Nanobody substitutions against a transglycosylase SLT domain-containing protein

The target is a transglycosylase SLT domain-containing protein from Aeromicrobium terrae.

Target sequence: MVGSQADAGQASQAAPVDDSALGVAADRVSRSTLRPAIAELQKEQKERAAALKDPRTAARQLLAERGWAGEFSCLDALWSGESGWDPRATNQSSGAYGIPQSLPATKMATAGKDWRTNPITQIRWGLGYIEASYGSPCAAQAFKQGHGWY

Starting nanobody, numbered sequentially along the chain: QVQLQESGGGLVQAGSSLRLACAATGSTGRIFDAGWYRQAPGKQRGMVAIIYGRGKTYYADSVKGRFTISRDNAKNTVYLQMNSLKPEDTATYYCHASFPGRGRGFGSKYSYWGQGTQVTVSS

This is the structural model for those sequences.
Amino acid sequence: MVGSQADAGQASQAAPVDDSALGVAADRVSRSTLRPAIAELQKEQKERAAALKDPRTAARQLLAERGWAGEFSCLDALWSGESGWDPRATNQSSGAYGIPQSLPATKMATAGKDWRTNPITQIRWGLGYIEASYGSPCAAQAFKQGHGWY
Amino acid sequence: QVQLQESGGGLVQAGSSLRLACAATGSTGRIFDAGWYRQAPGKQRGMVAIIYGRGKTYYADSVKGRFTISRDNAKNTVYLQMNSLKPEDTATYYCHASFPGRGRGFGSKYSYWGQGTQVTVSS
């Protein structure tokens, strides 16, 4: 039967920081635009690298942003069972993919272009899925314990 | 055997409406999540609309406000109502649906793709 396919997307912004003299406005605007964009890219790369080493800590931070700081133990039980927190975990039978085991994998593209490899993108998608489908990580974990899937 | 059957595609003029249907057949069980995806020649398959098991929906920006995904659990069918169609909506439309899994090794959902239905919108 038919298999699954995948895609992702991402964007960035710039801000002014240049103190150049009059008559170099084009160069000053160019450097001002590039400096904030470079800083944001470096921050994103640093956050991604940290999440690859320790996706659980990244998930705690993202849970707290959603008001779910107390839900980590349920999320940990859920995603340990789904993927072992491996952003490249693949269920060979179903095609479910990544930390949250998205099915099809390409649903995660709604959270970012880099969904195939970026654990932050996968966690953001997975928390959104949990909210939309179950209401909370503890509700999702209870559902999986009663049904064998989520 | 066919697990998902799409229907309702066709050739229409810009501004027209179409309704796609995706019926689960055979012994698949009830649809849990479903979605519509589309692929134009030379492009990758992209998400159009998703409906999750509790009814929450998501749409691609390009179709938001014009397309509506819905489901009929009694018929085990998912629909895509496509209003105000544009030439850029021209593509093969594919249904994807997931179904309950079984056991730890089969504790994940399993899923199928339909074979696709062509939608062509002329200007």

Every structure and outcome here is a computational prediction, and none has been measured.

Q: How does K56I+Y110Q compare with the starting nanobody?

A: It performs about the same in silico, so the starting design remains the running best. In the binder's CDR2, Ile56 rests against target Ala132 just as Lys56 does, while CDR3 position 110 has no lasting contact as either tyrosine or glutamine. The pose shifts, but an alanine offers only a small nonpolar surface, which either side chain at 56 can plausibly cover.

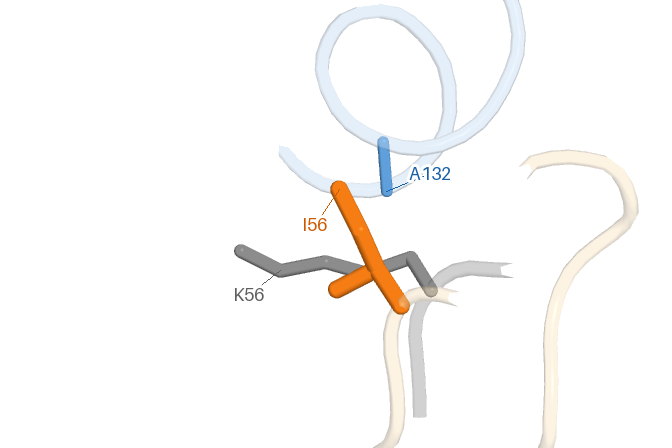
K56I beside target Ala132, with the old side chain in gray, the new one in orange and the target's residues in blue. Each close-up shows one of several predicted models, with close polar atoms joined by dashes; the text goes by what most predictions agree on, which may be fewer bonds.

Q: What happens with Y52M, in CDR2?

A: The variant underperforms in silico and is dropped. Binder Tyr52 lies against target Lys107, Trp125, Tyr129 and Ala132, whereas with methionine the binder cannot be placed with confidence. A broad, rigid ring can meet several neighbors at once, and a narrow, flexible chain is probably a poor replacement.

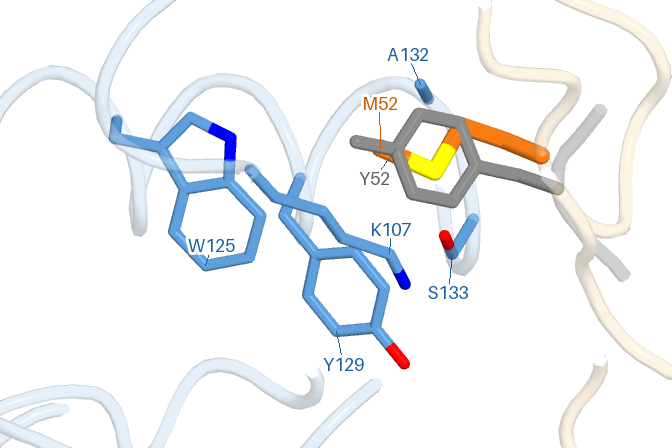
Y52M with target Lys107, Trp125, Tyr129, Ala132 and Ser133.

Q: What does R30K do in CDR1?

A: It makes no appreciable difference in silico, and the running best is unchanged. Neither arginine nor lysine at binder position 30 holds a steady contact with the target. The substitution also preserves the positive charge, so the interface has little to respond to.

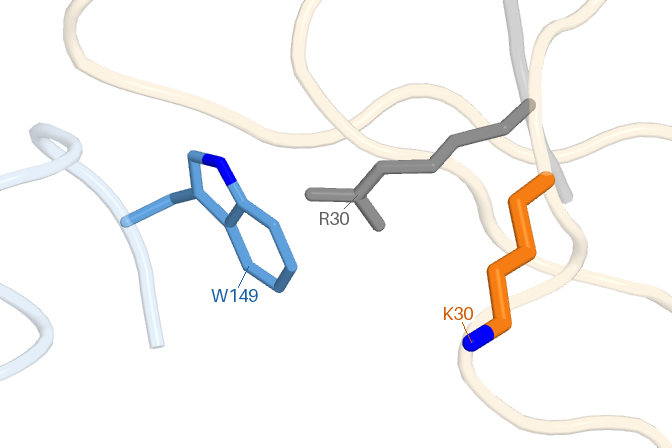
R30K with target Trp149.

Q: How does G53P fare in CDR2?

A: It outperforms the starting design in silico and becomes the running best. Binder Gly53 has no persistent contact, but Pro53 sits against target Ser133. Binder Phe32 now reaches Ser133 too, and the backbone of binder Arg54 forms a hydrogen bond with that of target Ala132, although binder Tyr52 loses touch with target Lys107. Proline restricts a backbone that glycine leaves free, so it may hold the loop in a shape that suits this end of the target's helix.

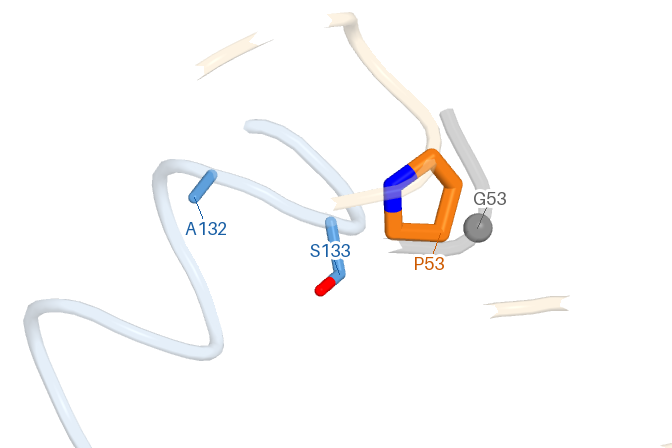
G53P with target Ala132 and Ser133.

Q: What comes of F32Y+G107R, in CDR1 and CDR3?

A: This pair underperforms the running best in silico and is set aside. Binder Phe32 nestles against target Ser133, Tyr134 and Trp149. Tyr32 hydrogen-bonds to Tyr134 but keeps only the packing on Trp149. Binder Pro53 also loses target Ser133, and the backbone bond from binder Arg54 to target Ala132 disappears. Binder position 107 merely grazes target Gly148 and Trp149 with either residue. The lost contacts cast suspicion on the tyrosine, but this variant cannot separate the two substitutions.

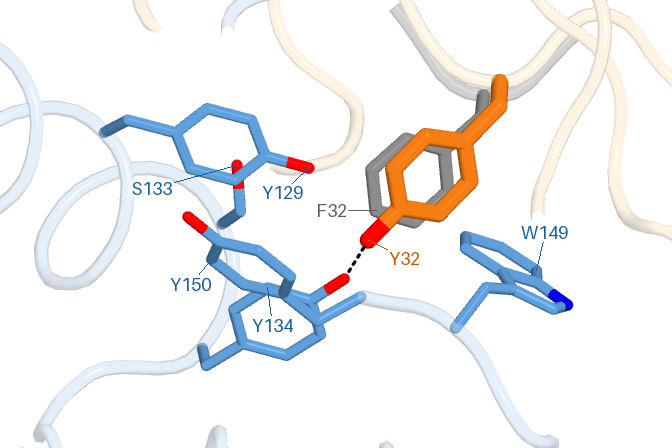
F32Y with target Tyr129, Ser133, Tyr134, Trp149 and Tyr150.

Q: And K56I+S108Y, in CDR2 and CDR3?

A: Together they outperform the running best in silico, and both are carried forward. Binder Ile56 again takes over the contact with target Ala132. Binder Ser108 only brushes target Trp149, while Tyr108 lies against target Met1. Elsewhere, binder Arg54 gains target Gly135 and binder Phe32 loses target Ser133. Neither substitution can be credited alone, and the Met1 contact deserves caution because chain ends are often mobile.

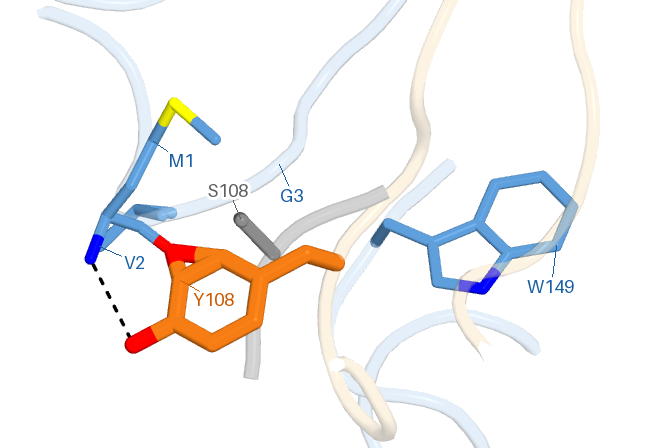
S108Y with target Met1, Val2, Gly3 and Trp149.

Q: What is the effect of S98I, in CDR3?

A: The variant outperforms in silico and takes over as the running best. Binder Ser98 makes no steady contact, whereas Ile98 packs against target Leu103. Binder Lys109 also settles against Leu103 while giving up its hydrogen bond to target Tyr129, and binder Phe32 regains target Ser133. The likely benefit is hydrophobic: a branched nonpolar side chain covers a leucine that the small, polar serine does not reach.

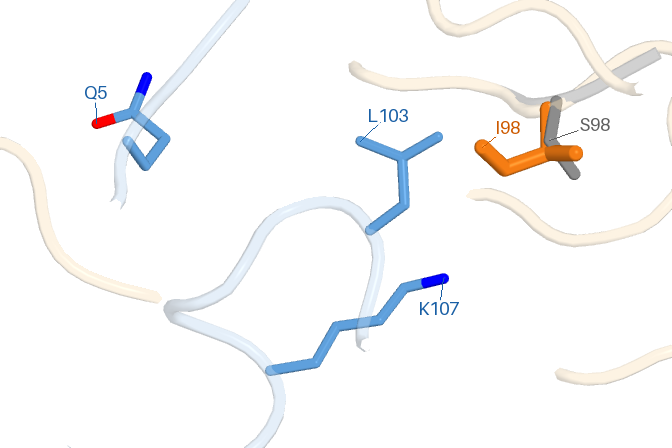
S98I with target Gln5, Leu103 and Lys107.

Q: Where does R54Q, in CDR2, leave the design?

A: It underperforms in silico, so the arginine stays. In the running best, binder Arg54 runs along target Ala132, Ser133, Tyr134 and Gly135, hydrogen-bonds to the backbone of Glu131 and shares a backbone bond with Ala132. Gln54 covers only Ala132 and Ser133, with a hydrogen bond to the Ser133 backbone. Arginine's length and positive charge probably suit the end of this helix, where backbone carbonyls are exposed, better than a shorter, neutral amide does.

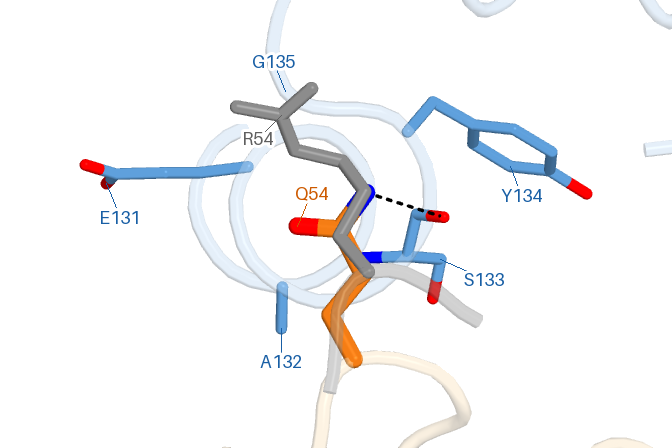
R54Q with target Glu131, Ala132, Ser133, Tyr134 and Gly135.

Q: What does F32Y do by itself?

A: In silico it underperforms by a wide margin and is discarded. Binder Phe32 now packs among target Tyr129, Ser133, Tyr134 and Trp149. Tyr32 makes hydrogen bonds to both target tyrosines but retains packing only on Trp149, and binder Arg54 loses target Gly135. Here the added hydroxyl is the only change. It seems to cost the ring its close fit in a largely aromatic site, a loss the new hydrogen bonds do not repay.

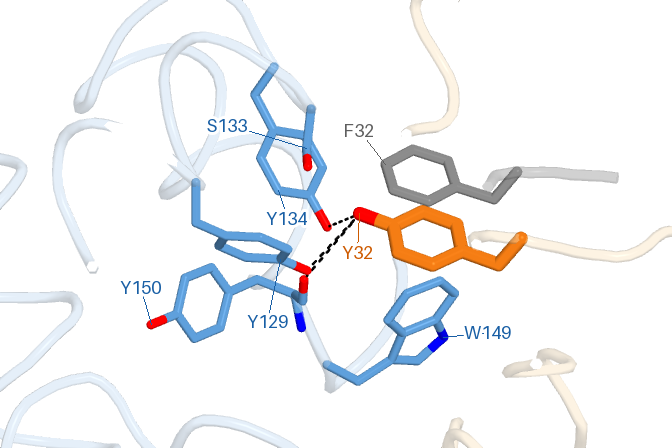
F32Y with target Tyr129, Ser133, Tyr134, Trp149 and Tyr150.

Q: How does the design respond to D33P+P100K?

A: The variant severely underperforms in silico, and neither substitution is kept. In the running best, CDR1 Asp33 forms a salt bridge with target Lys107, and CDR3 Pro100 rests on target Trp149. With both replaced, no reliable pose emerges. Proline cannot supply the negative charge, and lysine lacks the compact ring that fits against tryptophan. Either loss, or the altered backbone constraints, could be responsible.

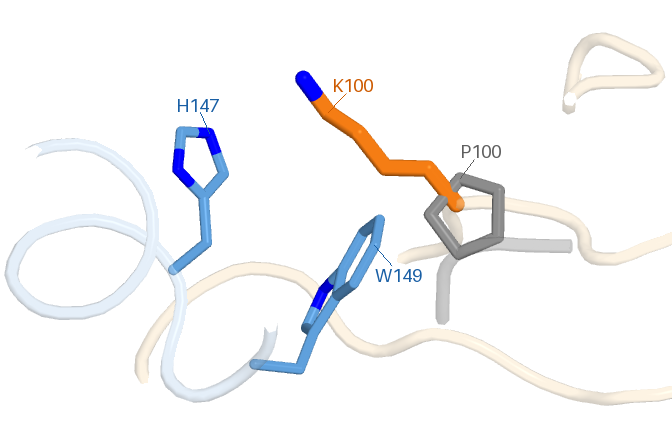
P100K with target His147 and Trp149.

Q: What follows from F106G+Y108G, both in CDR3?

A: The result is roughly level with the running best in silico, and the pair is not adopted. Binder Phe106 only skims target His147, and Gly106 has no stable contact. Binder Tyr108, by now away from target Met1, lightly touches target Ser93, Ser94, His147 and Trp149, while Gly108 hydrogen-bonds to Trp149 through its backbone. Both rings appear dispensable, though the new bond could be offsetting a small loss.

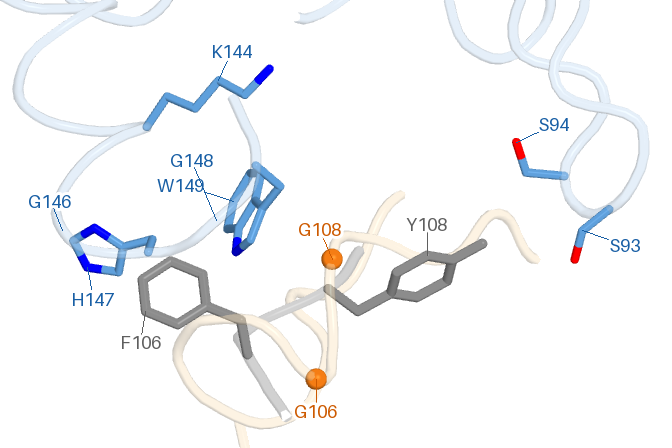
F106G+Y108G with target Ser93, Ser94, Lys144, Gly146, His147, Gly148 and Trp149.

Q: What about I98E, in CDR3?

A: It underperforms heavily in silico, and Ile98 is retained. Binder Glu98 trades the packing on target Leu103 for a salt bridge with target Lys107. Binder Lys109 also leaves Leu103 and recovers its hydrogen bond to target Tyr129, while binder Arg54 loses target Gly135. A charged group is costly to strip of water, and Lys107 already has a partner in binder Asp33. With serine also faring less well than isoleucine, position 98 appears to call for nonpolar bulk.

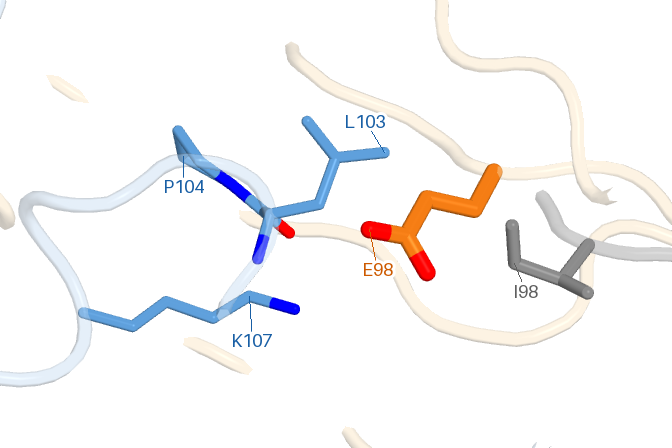
I98E with target Leu103, Pro104 and Lys107.

Q: How does F32M+Y58Q, in CDR1 and CDR2, turn out?

A: This variant strongly underperforms in silico and goes no further. Binder Met32 keeps target Trp149 but loses the contacts that phenylalanine makes with Tyr129, Ser133 and Tyr134. Binder Gln58 stays against target Thr110, as Tyr58 does, and adds a hydrogen bond to it, while binder Asp33 gains contact with target Tyr129. Poorer filling of the aromatic site is a plausible cause, although a cost from Y58Q cannot be excluded.

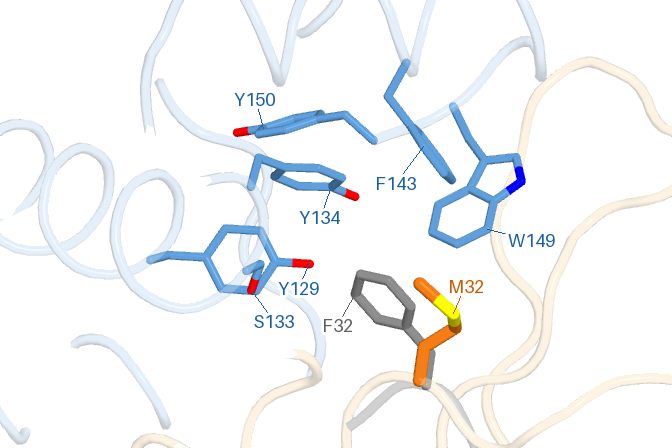
F32M with target Tyr129, Ser133, Tyr134, Phe143, Trp149 and Tyr150.

Q: What results from D33E+I98S?

A: The pair underperforms in silico by a large amount, leaving the running best as it is. Binder Glu33 preserves the salt bridge to target Lys107 and also packs against it, but binder Ser98 no longer reaches target Leu103. Binder Phe32 loses target Ser133, and binder Arg54 loses its hydrogen bonds to target Glu131 and Ala132. Undoing the helpful S98I probably explains part of the drop. The longer acid may also nudge the binder out of position, but its effect is not isolated.

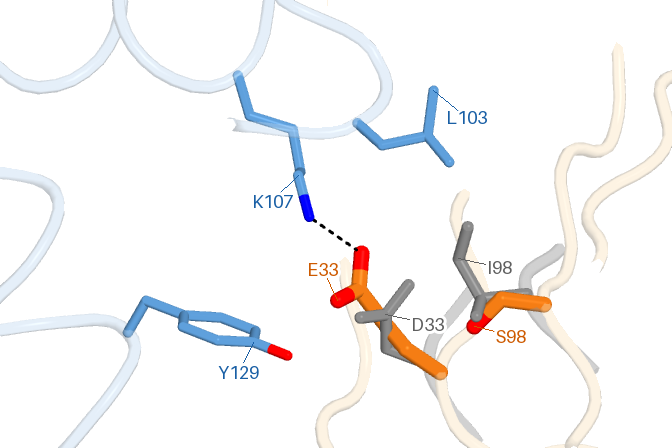
D33E+I98S with target Leu103, Lys107 and Tyr129.

Q: What does I50N+Y108H do, in CDR2 and CDR3?

A: It outperforms the running best in silico, and both substitutions are kept. Binder Ile50 packs on target Lys107, which Asn50 scarcely touches. Binder His108 replaces the tyrosine's glancing contacts with a backbone hydrogen bond to target Trp149. Binder Tyr58 gains a hydrogen bond to the backbone of target Gly128, and binder Lys109 loses target Leu103. Gly108 makes the same kind of bond to Trp149 in a variant that shows no gain, so the contacts do not fully explain this result, and the credit stays with the pair.

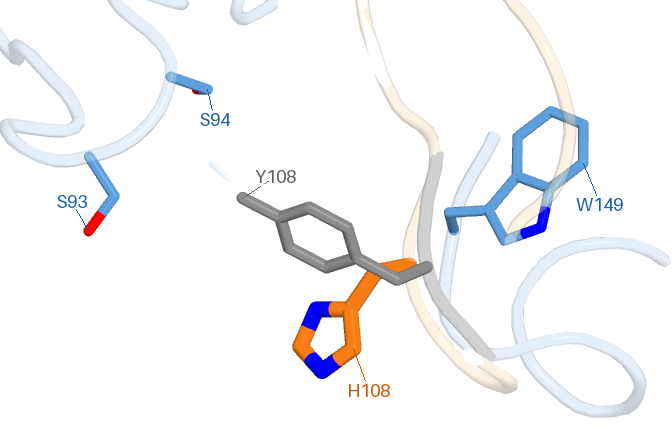
Y108H with target Ser93, Ser94 and Trp149.

This variant is the overall best. It carries I50N+G53P+K56I+S98I+S108H relative to the starting nanobody, which it far outperforms in silico, and its interface is predicted with confidence.

Final sequence: QVQLQESGGGLVQAGSSLRLACAATGSTGRIFDAGWYRQAPGKQRGMVANIYPRGITYYADSVKGRFTISRDNAKNTVYLQMNSLKPEDTATYYCHAIFPGRGRGFGHKYSYWGQGTQVTVSS

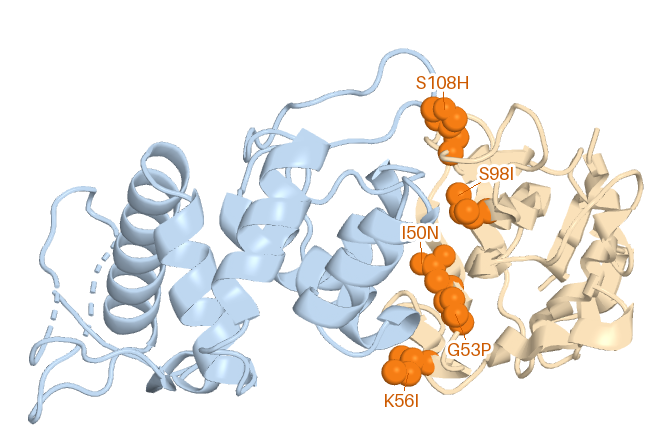
The whole final complex, with the target in pale blue, the binder in pale orange and the side chains that differ from the start as orange spheres.

What, then, does this target want from a binder? Against target Ser133, Tyr134 and Trp149, the predictions favor phenylalanine at binder position 32, with Pro100 also resting on Trp149. Along the target helix from Gly128 to Tyr134, they favor an aromatic ring at binder position 52, a rigid proline at 53 and a long, positively charged arginine at 54. Target Leu103 is best met by a branched hydrophobic residue at 98. Binder Asp33 pairs with target Lys107, and binder Tyr37, His96 and Trp113 surround target Pro104, though none of these is tested alone. Binder positions 30, 56, 106, 108 and 110 seem more tolerant of the replacements tried.

The predictions argue against a hydroxyl on the ring at binder position 32, methionine at 52, glutamine at 54, and a small polar or acidic residue at 98. On this target, the modelled designs do better by keeping close packing at positions 32 and 98 than by trading it for new hydrogen bonds or a salt bridge.